Q: The target is a bacterial DUF3224 domain-containing protein: MRHATGAFDVQITPRRLDGPAREETLGRFDLDKVYHGALEGTGKGQMLTAGSPEEGSAAYVALERFQGKLDGREGAFTLMHGGTMSPAGQTLQVTVVPGSGDGELAGISGTLEIRIEGRDHFYDLAYELPAKP

The starting minibinder is: PSIVERKLNRLERELFHLLLYLWPYVAFGPKMSAENLKLFEKQFKWGKEEVEKYRKDNSSEMSEDQIKRAEKMESILRKVFKVLEKERKRLEAQ

In silico complex, binder last:
């Protein structure tokens, strides 16, 4: 088990903010990240959200494709996100999608933890790569 | 439903639509780009003006329930503009 740490910049872009009012109950966003540190590259994906400002609650799911370097190895992999926020607390799961690795990252597995300090986002990717044949 | 009620329902749906997209920034903390902030400011300013016009145009015909619902939208909009102002200050400090 290896750990890759660093920070990322993240932006979400609404897909339907300035259109006519609709009967939608889920938010839809494009997700864009720039990773710094042991991950060097970009994450691109999509995000669905739900929530209630009155209840102080929210949930999201996302699929995000990382492209770049991990500890100097060039490749890509996909992350799957699921998270909730409420007055009772937060949950967050971010996992490497099995079979999604390519290039020098083929066969990667792992989980990613996110820590937020103010507006800064930090990650810790706990990952494994298969032994070379 | 009355014209007054139909217009109030439309304003409530429009505010809900805008909140659907603002809330994830508050809840999960991604930074808002300058471009997205301008879009939110434009949309919520228009929404605020529409609620103000609704109150002006219909004040003599509104029920107590309709008044409370309009006041709730105004309260939400005040909170929204505080969120947008905080985000603008963050962007200007960079």

Every structure and binding effect discussed here is a computational prediction, not a measurement.

Binder W23 lies against target G51, S52, P53, G56, S57 and M85, and hydrogen-bonds to the S57 backbone. If W23V were the only change, would binding remain the same?

A: No, it is predicted to decrease. Valine keeps only target P53, probably because it lacks the indole's breadth and hydrogen-bond donor. The starting design remains the parent sequence, on which the next mutant is built.

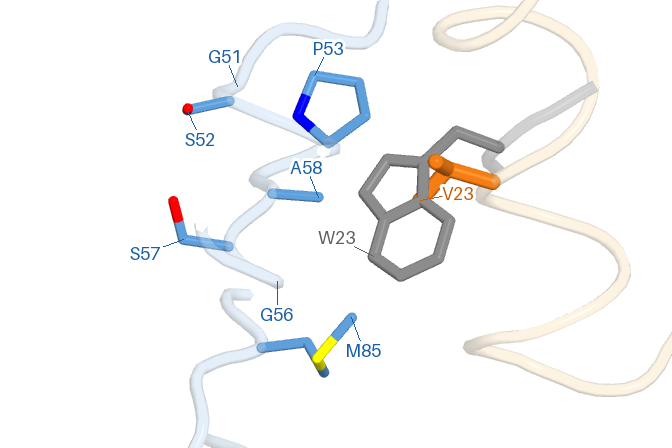
W23V, with the old side chain gray, the new one orange, and target residues including P53, S57 and M85 blue. Dashes in these pictures mark polar contacts in a single prediction; the text counts only contacts that most of the models share.

Q: Binder F40, in helix 2, rests on target P14 and L17. Does F40V weaken or strengthen binding?

A: It greatly weakens predicted binding. No reliable bound arrangement emerges, so new contacts are unknown, but valine may be too short for this hydrophobic patch.

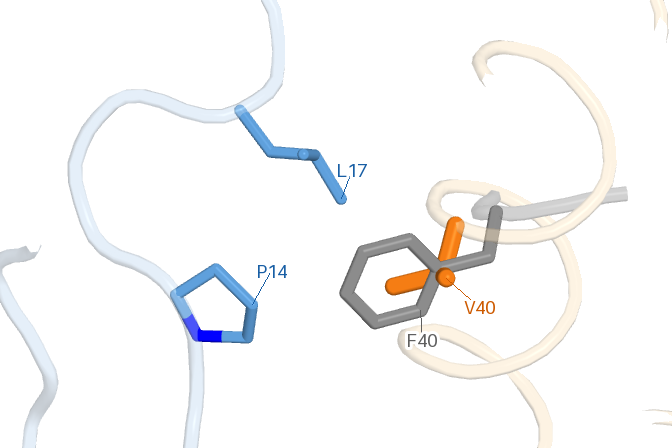
F40V beside target P14 and L17.

Q: Binder P24, in helix 1, touches target F29 and T49. Does P24L weaken binding?

A: Yes, the prediction is much weaker, and the complex cannot be modelled with confidence. Proline's compact ring, or its effect on helix shape, may be needed here.

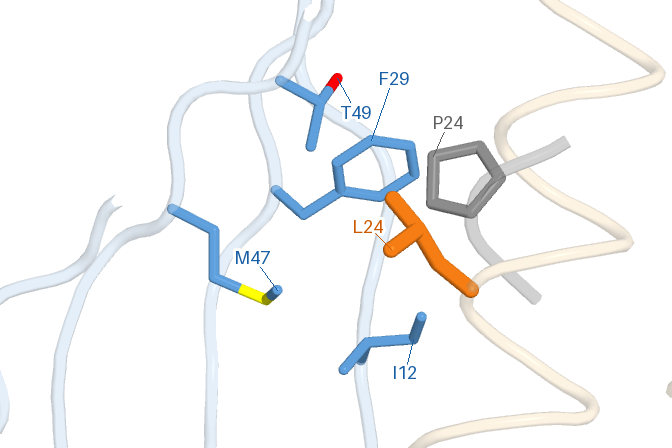
P24L among target I12, F29, M47 and T49.

Q: Binder F16, in helix 1, has no consistent target contact. Is F16R expected to increase affinity?

A: Yes, a large increase is expected. Arginine forms a salt bridge with target E54, while binder L19 gains contact with target P53 and E54. A polar side chain likely suits this acidic edge better than phenylalanine. F16R joins the parent sequence.

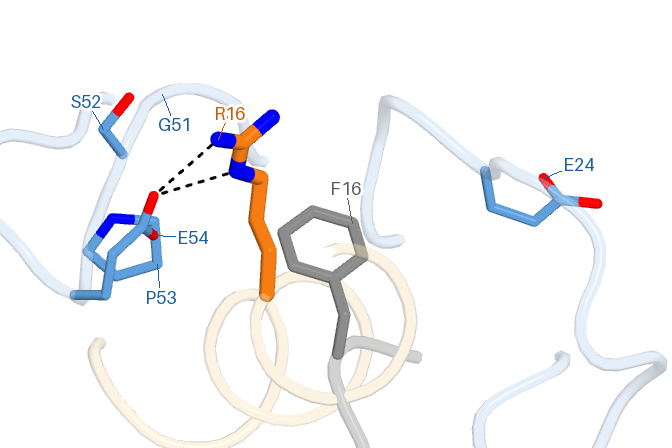
F16R near target S52, P53 and E54.

Q: Binder F28, ending helix 1, sits against target Y60 and I116, with its backbone hydrogen-bonded to target H121. Is F28V a stronger binder than the parent sequence?

A: No, it is predicted to be weaker. The backbone bond survives but both packing contacts go, suggesting that the ring's reach matters.

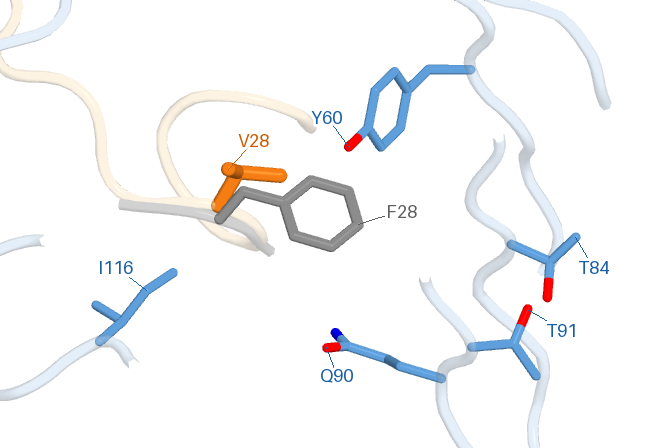
F28V with target Y60, Q90 and I116.

Q: Binder R16 pairs with target E54, and binder E87, in helix 3, with target R119. If R16D+E87V were the only difference, would binding hold?

A: No, it is predicted to fall sharply. Both salt bridges vanish: aspartate sits near the like-charged target E55, and valine finds no lasting partner. Lost attraction and added repulsion probably contribute, though neither change is isolated.

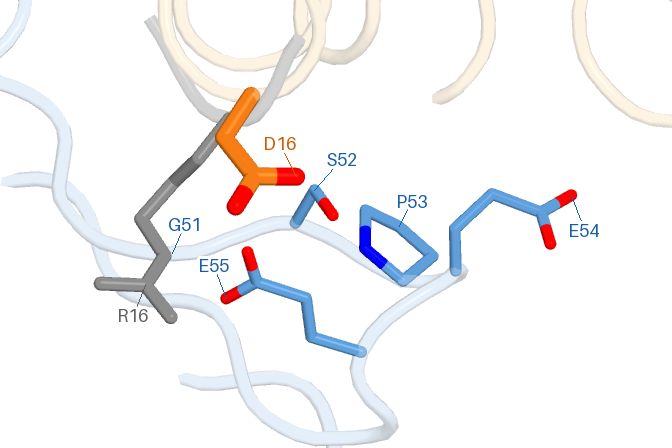
R16D near target E54 and E55.

Q: Binder R90, in helix 3, lies near another positive charge, target R119. Does R90E weaken or strengthen binding?

A: Neither; predicted binding is steady. Glutamate makes a salt bridge with target R119, but water may screen charges at this spot. The change is not kept.

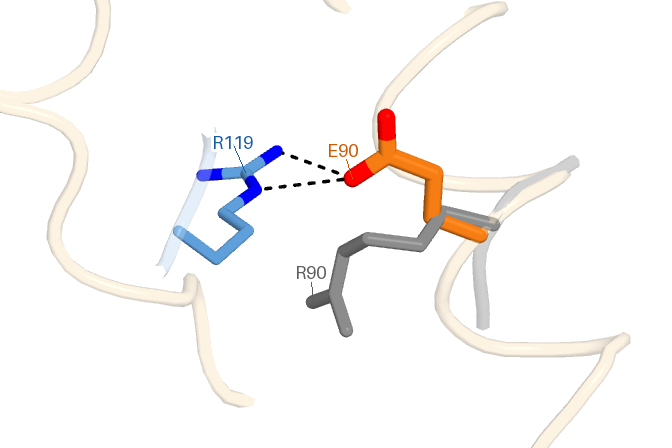
R90E beside target R119.

Q: Binder G29, in the loop after helix 1, only grazes target R119 and H121. Does G29Q weaken binding?

A: No, modelled binding looks unaffected. Glutamine hydrogen-bonds to target R119, and its backbone to target H121. Losses elsewhere, including binder Y25 against target F29, may offset this. Glycine stays.

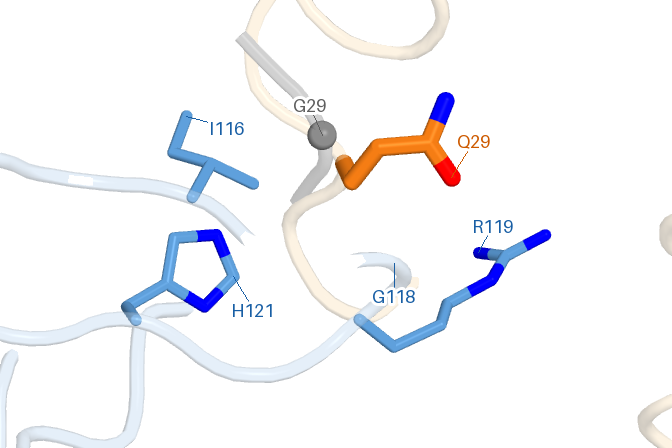
G29Q near target R119 and H121.

Q: Binder E14, in helix 1, brushes target A21, and binder N36, in helix 2, touches target P14. Is E14I+N36T expected to increase affinity?

A: Yes, an increase is expected. Isoleucine settles against target A21 and threonine keeps target P14. Binder R10 also gains a salt bridge to target E23, and binder R16 a hydrogen bond to target S52. Better nonpolar packing may help, but the credit cannot be divided. Both changes enter the parent sequence.

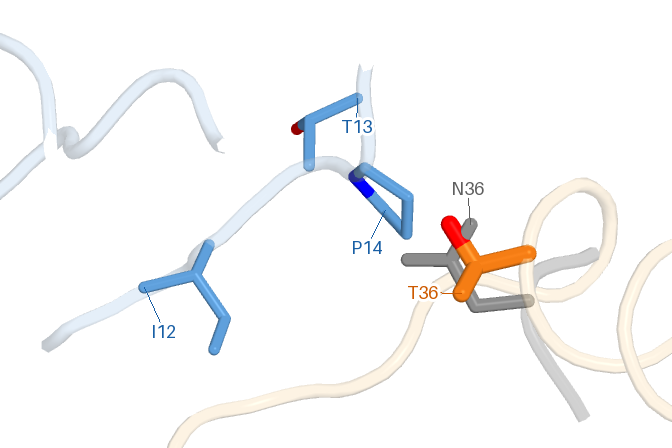
N36T beside target I12, T13 and P14.

Q: Binder M32, in the loop, makes no lasting target contact. Is the M32V mutant a stronger binder than the parent sequence?

A: No, it is predicted to be equivalent. Valine does not engage the target either, which likely explains the tolerance. Methionine stays.

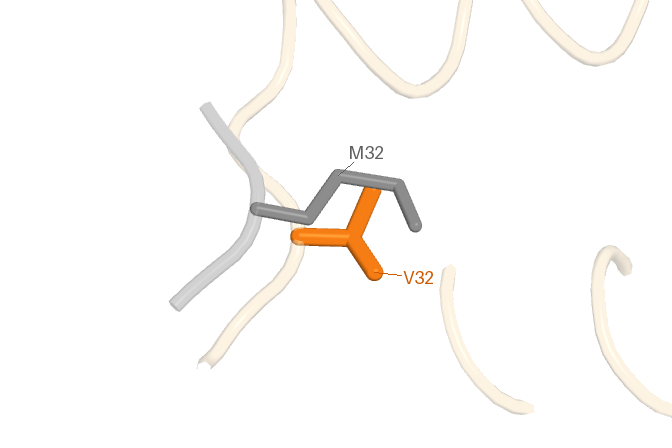
M32V, with no target residue close enough to draw.

Q: Binder Y25, in helix 1, contacts target I12 and F29 and hydrogen-bonds to the I12 backbone, while binder T36 touches target P14. With only Y25M+T36I changed, would binding remain the same?

A: No, a large decrease is predicted. Methionine keeps the packing but loses the hydrogen bond, isoleucine meets target T13 and P14, and the binder shifts position. The missing hydroxyl, the added bulk at position 36, or both could be responsible.

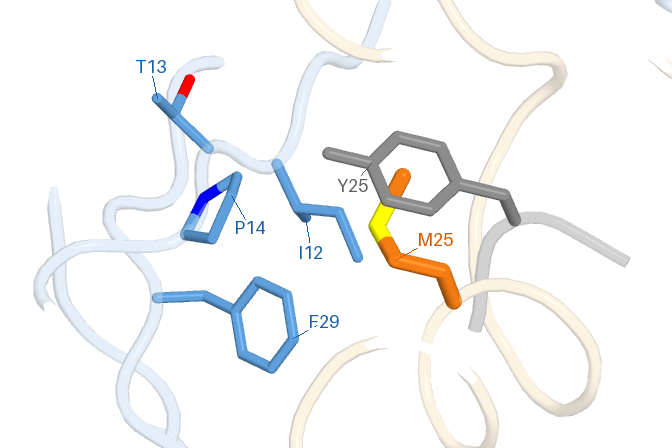
Y25M with target I12, P14 and F29.

Q: Binder H17, in helix 1, lies against target R22 and E24. Does H17R weaken or strengthen binding?

A: Neither, by prediction. Arginine hydrogen-bonds to the backbone of target R16 and L17, while binder R10 loses its salt bridge to target E23. This looks like an even trade, and histidine stays.

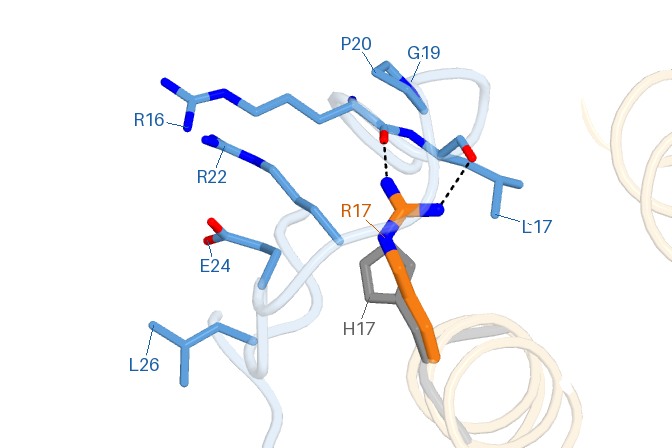
H17R among target R16, L17, R22 and E24.

Q: Binder Q43, in helix 2, touches target L17 and hydrogen-bonds to the backbone of target G19. Does Q43E weaken binding?

A: No, computed binding looks unaffected. Glutamate forms a salt bridge with target R22 but also approaches the negative target D18, so attraction and repulsion may cancel. The parent sequence keeps glutamine.

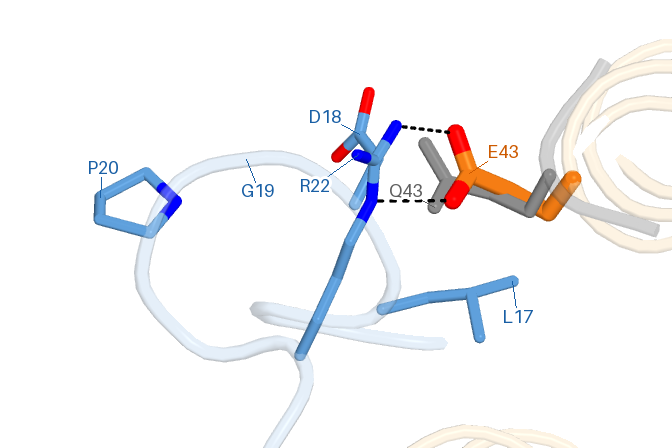
Q43E near target L17, D18, G19 and R22.

Q: Binder P30, in the loop, rests on target V10 and I12. Is P30I expected to increase affinity?

A: Yes, a gain is expected. Isoleucine touches the same pair, and neighboring binder K31 trades a backbone hydrogen bond with target V10 for contact with target R119. A branched side chain may cover this hydrophobic strand better, or removing proline may let the loop adjust. P30I is carried forward.

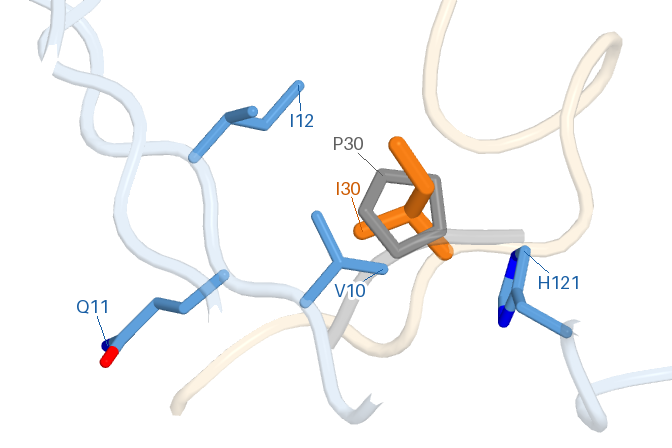
P30I beside target V10 and I12.

Q: Binder R10, in helix 1, lies along target E23 in a salt bridge. Is R10M a stronger binder than the parent sequence?

A: No, it is predicted to be far weaker. Methionine makes no stable contact, binder R13 loses its own bridge to target E23, and binder R16 lets go of target S52. Disengaging here may unsettle this stretch of helix.

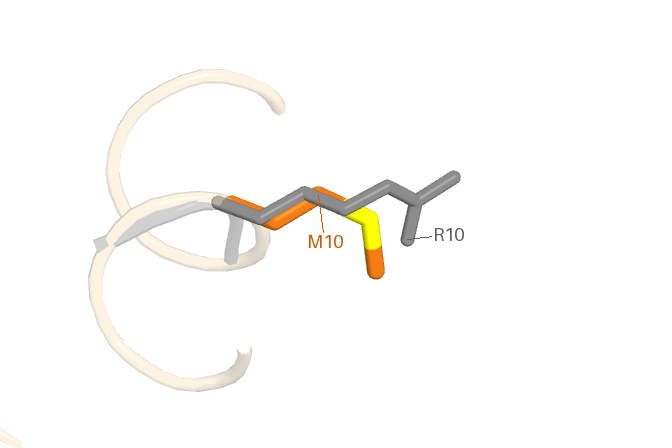
R10M, with the old binder laid onto the new pose and no target residue close enough to draw.

Q: Binder R16 bonds to target S52 and E54, and binder I30 covers target V10 and I12. If R16S+I30V were the only difference, would binding remain the same?

A: Yes, it is predicted to stay about level. Serine hydrogen-bonds to target E54, and valine keeps both hydrophobic partners. Position 16 may therefore need a hydrogen-bond donor more than a charge, although the paired changes could mask each other. Neither is kept.

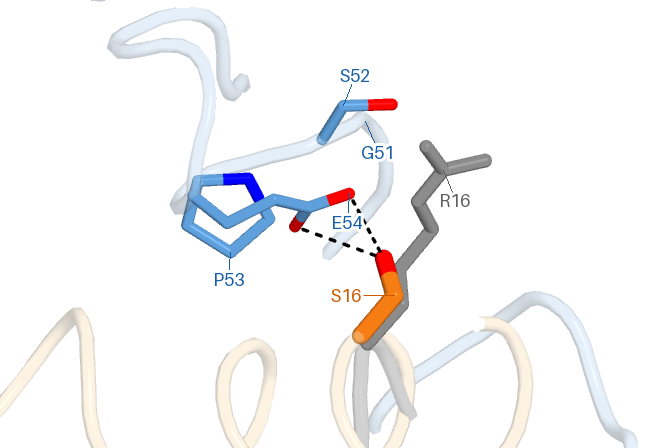
R16S near target S52, P53 and E54.

Q: Returning to binder R10 and its salt bridge with target E23, does R10Y weaken or strengthen binding?

A: Neither; modelled binding holds steady. Tyrosine lies against target E23, and binder I14 gains contact with target R22 and E23. Set beside methionine, this suggests that staying in touch with that glutamate matters more than the charge. Arginine stays.

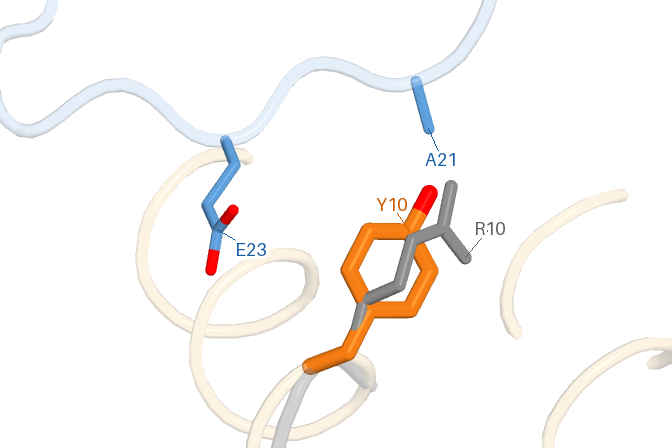
R10Y beside target A21 and E23.

Q: Binder W46, in helix 2, touches target A21. Does W46Y weaken binding?

A: No, predicted binding is about the same. Tyrosine has no consistent target contact, so the tryptophan's contact probably contributes little. The parent sequence is unchanged.

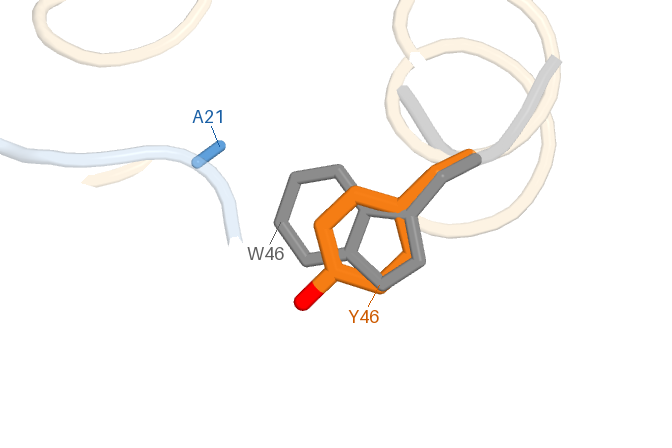
W46Y near target A21.

Q: Which design ranks highest overall?

A: The one carrying E14I+F16R+P30I+N36T, predicted to bind far better than the start, with a confidently modelled interface: PSIVERKLNRLERILRHLLLYLWPYVAFGIKMSAETLKLFEKQFKWGKEEVEKYRKDNSSEMSEDQIKRAEKMESILRKVFKVLEKERKRLEAQ

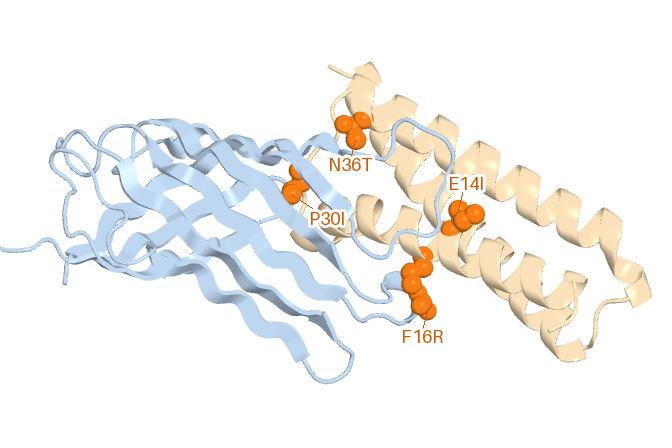
The final complex, with the target pale blue, the binder pale orange, and the side chains of E14I+F16R+P30I+N36T as orange spheres.

Q: What does this target want from a binder?

A: The predictions favor a hydrophobic core built on binder helix 1: large aromatics at W23 and F28 for the target surface around P53, M85, Y60 and I116, and compact P24 beside target F29. Binder Y25 bonds to the target backbone, though its role is not isolated, and binder L20 and Y21 make broad contacts but are untested. Binder F40 covers target L17, and a branched hydrophobic residue at binder position 30 suits target V10 and I12.

Around that core, they favor arginine, or perhaps serine, at binder position 16 facing target E54, and arginine or tyrosine at position 10 facing target E23. Binder I14 and T36 are favored as a pair.

They disfavor shrinking binder W23, F28 or F40 to valine, leucine at 24, methionine at 10, phenylalanine at 16, and the combinations R16D+E87V and Y25M+T36I. New polar contacts from binder positions 17, 29, 43 and 90 bring no predicted gain, so an extra hydrogen bond or salt bridge is not enough by itself.